The target was a toxin from Paracoccaceae.

Target sequence: MTKTIKWNAEKEKQLEEDTTRSHVSFPDCVIAIEEGRVLNNLAHPTRENQRILILNIEDYAYVVPYVLEEDGSWFLKTVFPSRKHTALYLTREKP

Starting nanobody, numbered sequentially along the chain: QVQLVESGGGSVQAGGSLRLSCAASGRTFSIDIMAWFRQAPGKERENVAVITWREGNTYYAESVKGRFTISRDNAKNTVYLQMNSLKPEDTAVYYCAALVINWDTEDPDDDKLYWGQGTQVTVSS

Backbone model:
Amino acid sequence: MTKTIKWNAEKEKQLEEDTTRSHVSFPDCVIAIEEGRVLNNLAHPTRENQRILILNIEDYAYVVPYVLEEDGSWFLKTVFPSRKHTALYLTREKP
Amino acid sequence: QVQLVESGGGSVQAGGSLRLSCAASGRTFSIDIMAWFRQAPGKERENVAVITWREGNTYYAESVKGRFTISRDNAKNTVYLQMNSLKPEDTAVYYCAALVINWDTEDPDDDKLYWGQGTQVTVSS
Repeated sequence: MTKTIKWNAEKEKQLEEDTTRSHVSFPDCVIAIEEGRVLNNLAHPTRENQRILILNIEDYAYVVPYVLEEDGSWFLKTVFPSRKHTALYLTREKP
Repeated sequence: QVQLVESGGGSVQAGGSLRLSCAASGRTFSIDIMAWFRQAPGKERENVAVITWREGNTYYAESVKGRFTISRDNAKNTVYLQMNSLKPEDTAVYYCAALVINWDTEDPDDDKLYWGQGTQVTVSS
């Protein structure tokens, strides 16, 4: 059962054209969510409908700010990589 | 600014327990995530446990699941790590960390990750 996930088409195009943020797209985020690769999901301290997803995509943490809409859908605002979140969840002892 | 002070480290025999504390001070209202890390000699620092500050959701490294419990007391601005069934491989310096997210930016460098000074845990067989 798939959650309804939406985004702005102009933002999607901007992300596809932005080579400084790697190749991660909103559809990549959907795949990660459906595969259960969610490292964290937390709410804004005062804006009840504003949240951030932290996703594991190819062993790196990506931050996805989103709005939880009244009908239960998730409106994704953007996606970007985070070294600090990667350190929180994905740093491992080397053999 | 956020300052973190760990306490509760020490020496214990295998099978024993310790409880670590990390007291946060400064702009603690801005803390979004608290975590424990550890670093054994000659090894990279690794994540141990994470807790979301406001919702209390927890995450654990596989090596500590079922033995360690992270918790928080928001009124005291303190996070805890209860460590049970300790093993010699748990010997490390344990660090508390706090992440302050900048919710109004897309620049990941605007988030702030703060570290405590560390507390030594030694588990002898």

All structures and effects here came from a prediction model rather than measurement, and real binding may differ.

According to the prediction, D32S, W103Y and D111E together made the binder far worse at holding the target. No reliable complex emerged. Trp103 in CDR3 had rested against the target's Leu42 to Pro45 stretch, Arg51 and Ile52, which the smaller tyrosine may have covered poorly. However, the substitutions at Asp32 (CDR1) and Asp111 (CDR3) could also have contributed.

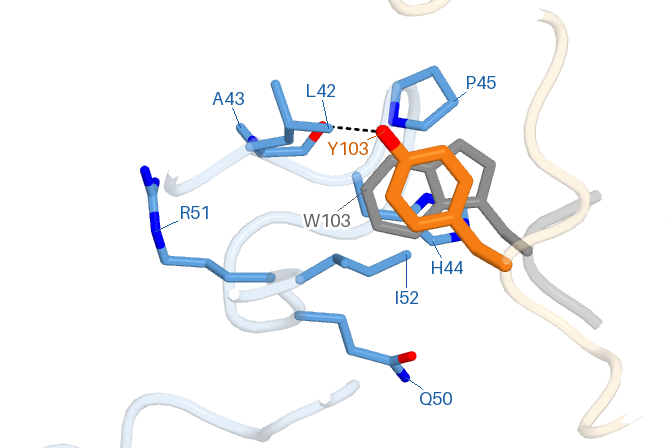
W103Y beside target Leu42, His44, Pro45, Arg51 and Ile52, with the old side chain gray, the new one orange and target residues blue. These views use one predicted model apiece and draw its polar contacts as dashes; the discussion ignores those that don't recur across predictions.

N102D, E106G and L113Q, all in CDR3, rendered the binder more potent in the model, and this became the best design so far. Glycine gave up Glu106's salt bridges to target Lys11 and Arg21, Gln113 only grazed target Lys84, and position 102 still had no lasting contact. The gain may have come from framework Asn47, which now hydrogen-bonded to the backbone of target Ala87 and Leu90.

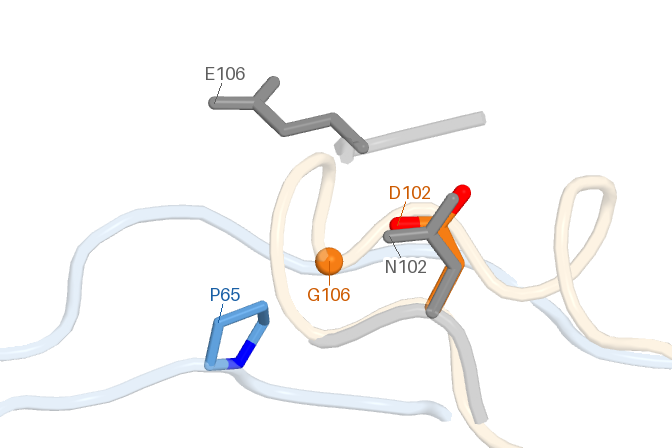
E106G and N102D near target Pro65, with the old binder overlaid on the new pose.

With T52D, W53M and G106E introduced next, the predicted verdict was improvement, and all three were kept. The restored Glu106 paired again with target Lys11 and Arg21 and hydrogen-bonded to Thr78. In CDR2, Asp52 lay against target Leu42 as threonine had, Met53 made no stable contact, and Glu55 recovered a salt bridge to target Arg51. The returning charge pairs plausibly helped.

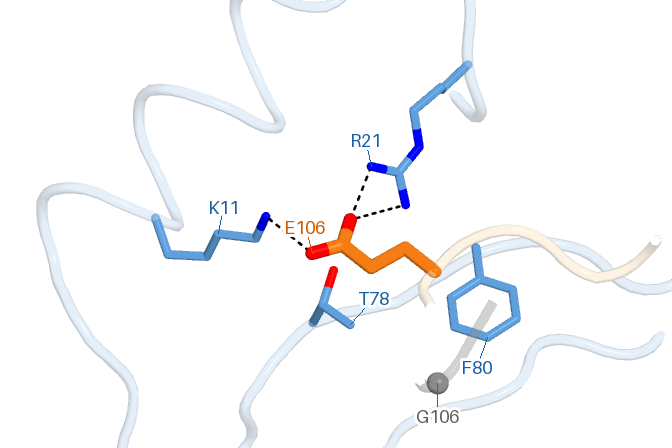
G106E with target Lys11, Arg21, Thr78 and Phe80, with the old binder overlaid on the new pose.

For the V50P, L99E and P108Y design, predicted affinity fell sharply below the best design so far. The model could not place this binder with confidence. Val50 had touched target Leu88 and Tyr89, Leu99 had met target Lys84 and His85, and Pro108 had sat on target Phe80 and Ser82. A proline in a strand, a charge replacing leucine and a bulky ring in CDR3 were all possible causes.

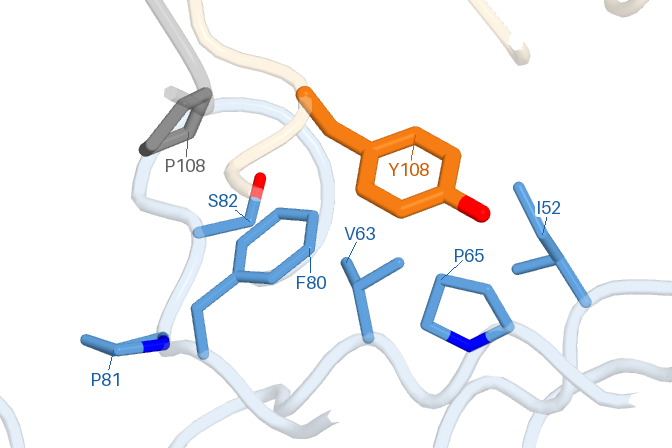
P108Y near target Val63, Phe80 and Ser82, with the variant overlaid on the earlier pose.

When the binder carried E55F, L99V and W103M, its expected affinity dropped steeply. There was no dependable pose. Phenylalanine could not replace Glu55's charge pairing with target Arg51, valine shortened the side chain facing target His85, and methionine lacked the broad, flat face of Trp103.

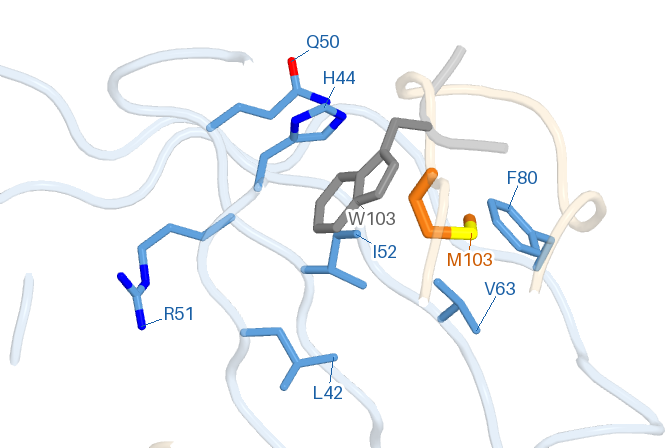
W103M among target Leu42, His44, Gln50, Arg51 and Ile52.

In this binder, F29P, E55F and I101M greatly reduced predicted binding. Pro29 in CDR1 lost the phenylalanine's packing on target Pro45 and Thr46. Phe55 still touched target Ala43 but had no salt bridge to Arg51. Met101 in CDR3 settled against target Leu42 and His85, apparently too little compensation.

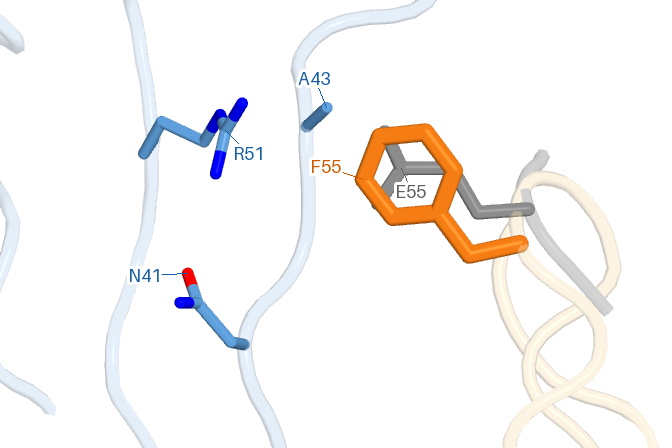
E55F beside target Asn41, Ala43 and Arg51.

The prediction had F29D, M53W and D110S making the binder worse at holding the target. Positions 53 and 110 had no persistent contact before or after. Asp29 lost target Pro45 and Thr46, and Glu55 slipped off target Ala43, suggesting that the aromatic ring at 29 helped seat this edge.

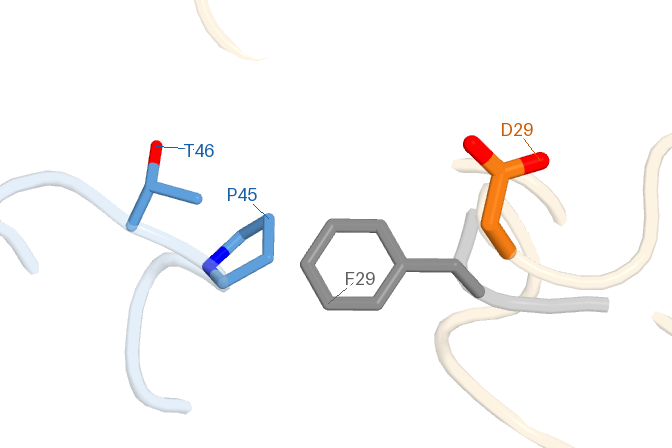
F29D next to target Pro45 and Thr46.

D52I, T105Y and D109Y left the binder much less potent in the model than the best design so far. The CDR3 tyrosines found packing, Tyr105 on target Pro65 and Tyr109 on target Val63 and Phe80. But Ile52 only brushed target Asn40 and Leu42, Val50 left target Tyr89, and Glu55 lost target Ala43 and Arg51. The added contacts seemed to come at CDR2's expense.

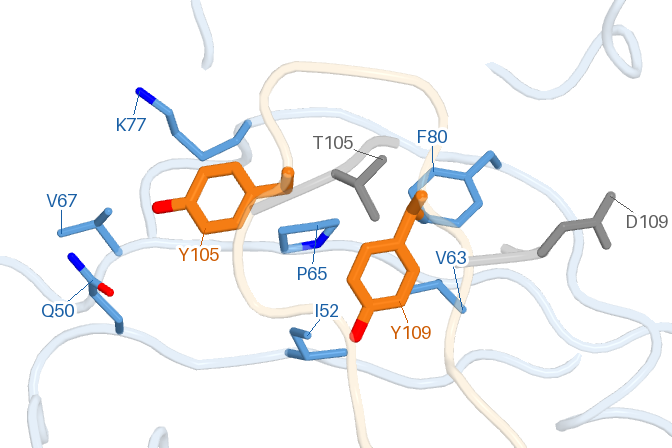
T105Y and D109Y near target Val63, Pro65 and Phe80.

With R54F, I101L and D111Y, the computed verdict was severe impairment. Phe54 kept the arginine's contact with target Pro45 and added Ala43, while Leu101 stayed as peripheral as isoleucine. Tyr111 retained the backbone hydrogen bond to target Lys84 and added packing on Phe80, Lys84 and His85. Glu106 lost target Arg21 and Thr78, but the contacts did not clearly explain so large a drop.

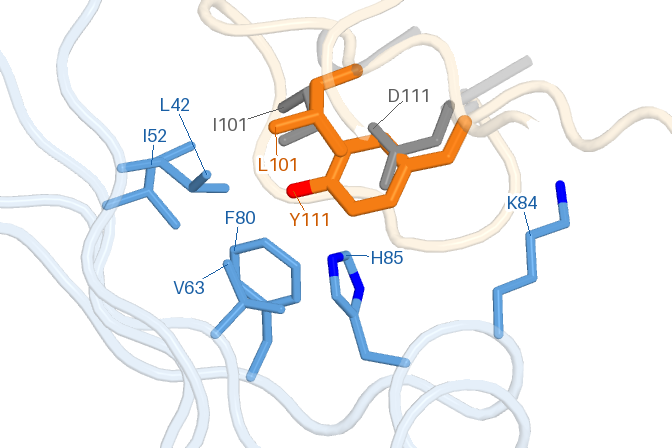
D111Y and I101L near target Leu42, Ile52, Phe80, Lys84 and His85.

For the E55D, Y59V and P108L design, modelled affinity fell. Asp55 kept the charge but was evidently too short to reach target Arg51. Val59 in CDR2 still touched target Tyr89 but had no hydroxyl to bond with its backbone. Leu108 only skimmed target Phe80, and Glu106 lost its salt bridges.

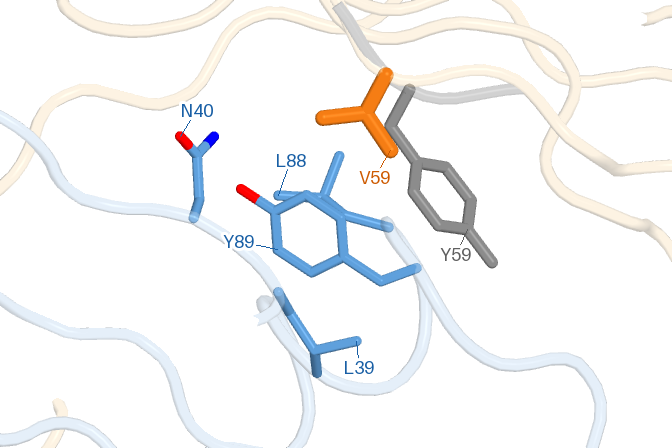
Y59V with target Leu39, Asn40, Leu88 and Tyr89.

With I33H, E55D and Q113L in the binder, its predicted affinity plunged. No credible complex formed. Both Asp55 and Leu113 had appeared in designs that docked, so suspicion fell on His33 in CDR1, a polar ring where isoleucine had lain against target Leu42 and Leu88.

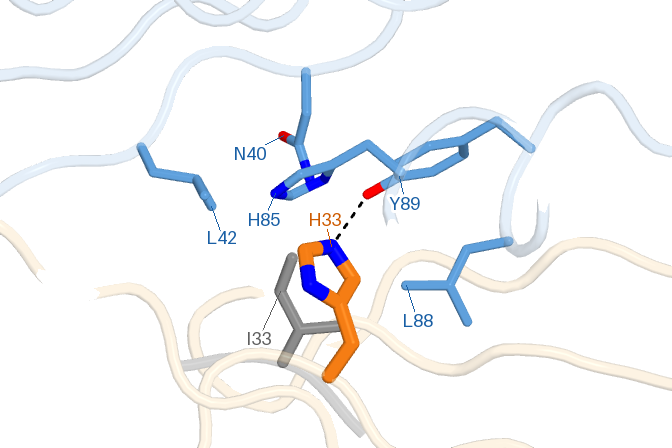
I33H among target Asn40, Leu42, His85, Leu88 and Tyr89.

A35L, E55D and W103S cut predicted binding drastically. The model again found no convincing placement. Serine removed nearly all of Trp103's packing surface, and leucine may have crowded the spot where Ala35 in CDR1 had just reached target Leu88.

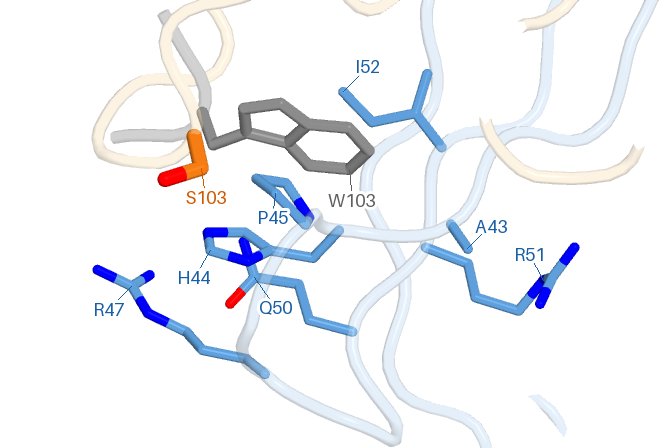
W103S near target His44, Pro45, Arg51 and Ile52, with the variant overlaid on the earlier pose.

According to the model, I33Y, Y59Q and P108I made the binder far worse at holding the target. Tyr33 hydrogen-bonded to target Asn40 and His85 and packed widely, but Leu99 lost target His85, perhaps displaced by the ring. Gln59 lost the hydrogen bond to target Tyr89's backbone, and Ile108 scarcely met target Phe80.

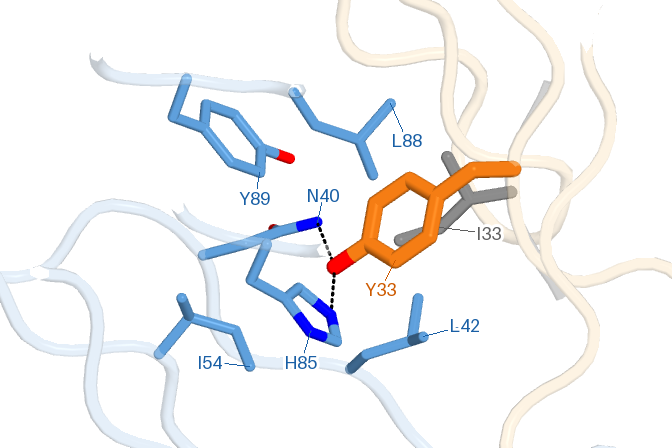
I33Y among target Asn40, Leu42, His85, Leu88 and Tyr89.

R54G, E55D and D104S rendered the binder much less potent in the prediction. Each shortened a side chain and lost its contact: Gly54 with target Pro45, Asp55 with target Ala43 and Arg51, and Ser104 in CDR3 with target Arg47. Together they probably loosened the hold on this loop and its neighboring strands.

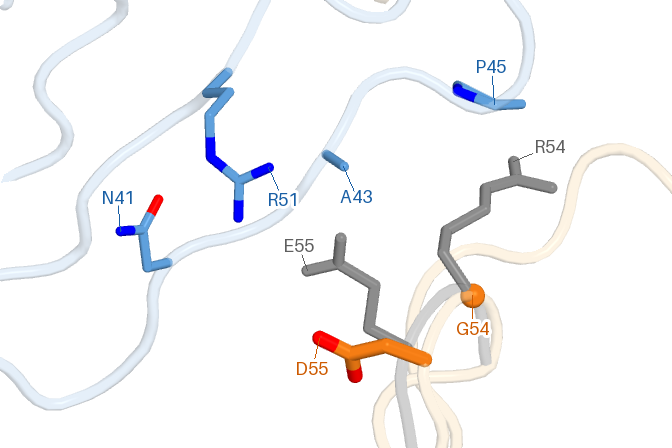
E55D and R54G near target Asn41, Ala43, Pro45 and Arg51.

With I33L, D104E and D109E introduced, the predicted verdict was improvement, giving a new best design so far. Leu33 kept target Leu42 but not Leu88, Glu104 lost the salt bridge to target Arg47, and Glu109 remained marginal at target Lys84. The benefit may have arisen elsewhere. Framework Glu44 paired with target Arg92, Trp103 reached target Gln50, and Glu106 traded target Lys11, Arg21 and Thr78 for a hydrogen bond to Gln50.

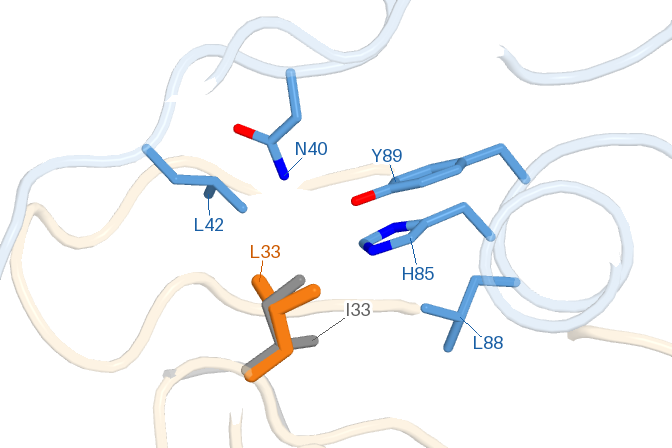
I33L among target Asn40, Leu42, His85, Leu88 and Tyr89.

For D52K, E55L and L99F on that background, expected affinity fell a long way. The complex could not be modelled reliably. Reversing the charge at 52 and removing it at 55 made CDR2 more positive near target Arg51, and phenylalanine may have been too bulky against target His85.

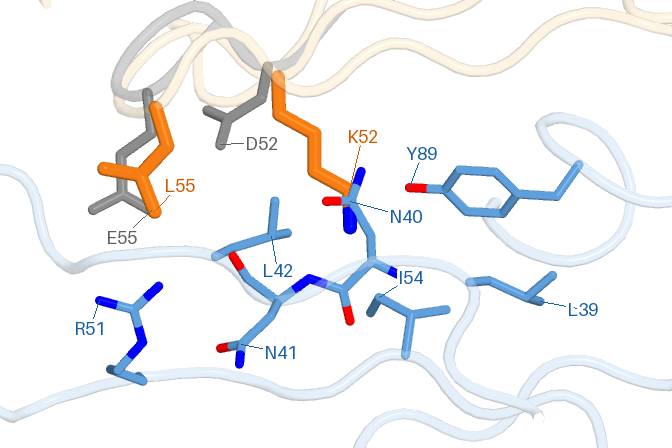
E55L and D52K near target Asn40, Leu42 and Arg51, with the variant overlaid on the earlier pose.

The best design overall carried I33L, T52D, W53M, N102D, D104E, D109E and L113Q. It had a confidently modelled interface and was predicted to bind far better than the start.

Final sequence: QVQLVESGGGSVQAGGSLRLSCAASGRTFSIDLMAWFRQAPGKERENVAVIDMREGNTYYAESVKGRFTISRDNAKNTVYLQMNSLKPEDTAVYYCAALVIDWETEDPEDDKQYWGQGTQVTVSS

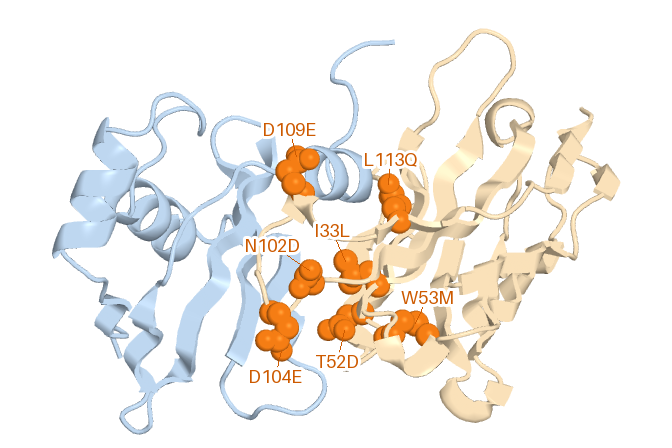
The whole final complex, with the target pale blue, the binder pale orange and side chains that differ from the start as orange spheres.

Because substitutions always came in groups, the preferences at single positions were inferences. The predictions favored a large aromatic, Trp103, against target Leu42 to Pro45 and Gln50 to Ile52, and an acid long enough to reach target Arg51, Glu55. They favored aliphatic side chains at 33, 50 and 99 against target Leu42, Leu88, Tyr89 and His85. Framework Phe37 and Asn47 also held that helix, with Tyr59 bonding to target Tyr89's backbone. Designs that kept Pro108 on target Phe80 and Phe29 in CDR1 fared best.

Salt bridges to target Lys11, Arg21 and Arg47 appeared dispensable, and Glu106 ended up paired with target Lys77 instead. The predictions argued against shrinking Trp103, shortening or neutralizing Glu55, putting a ring at 33, or adding tyrosines to CDR3, even where these made new contacts.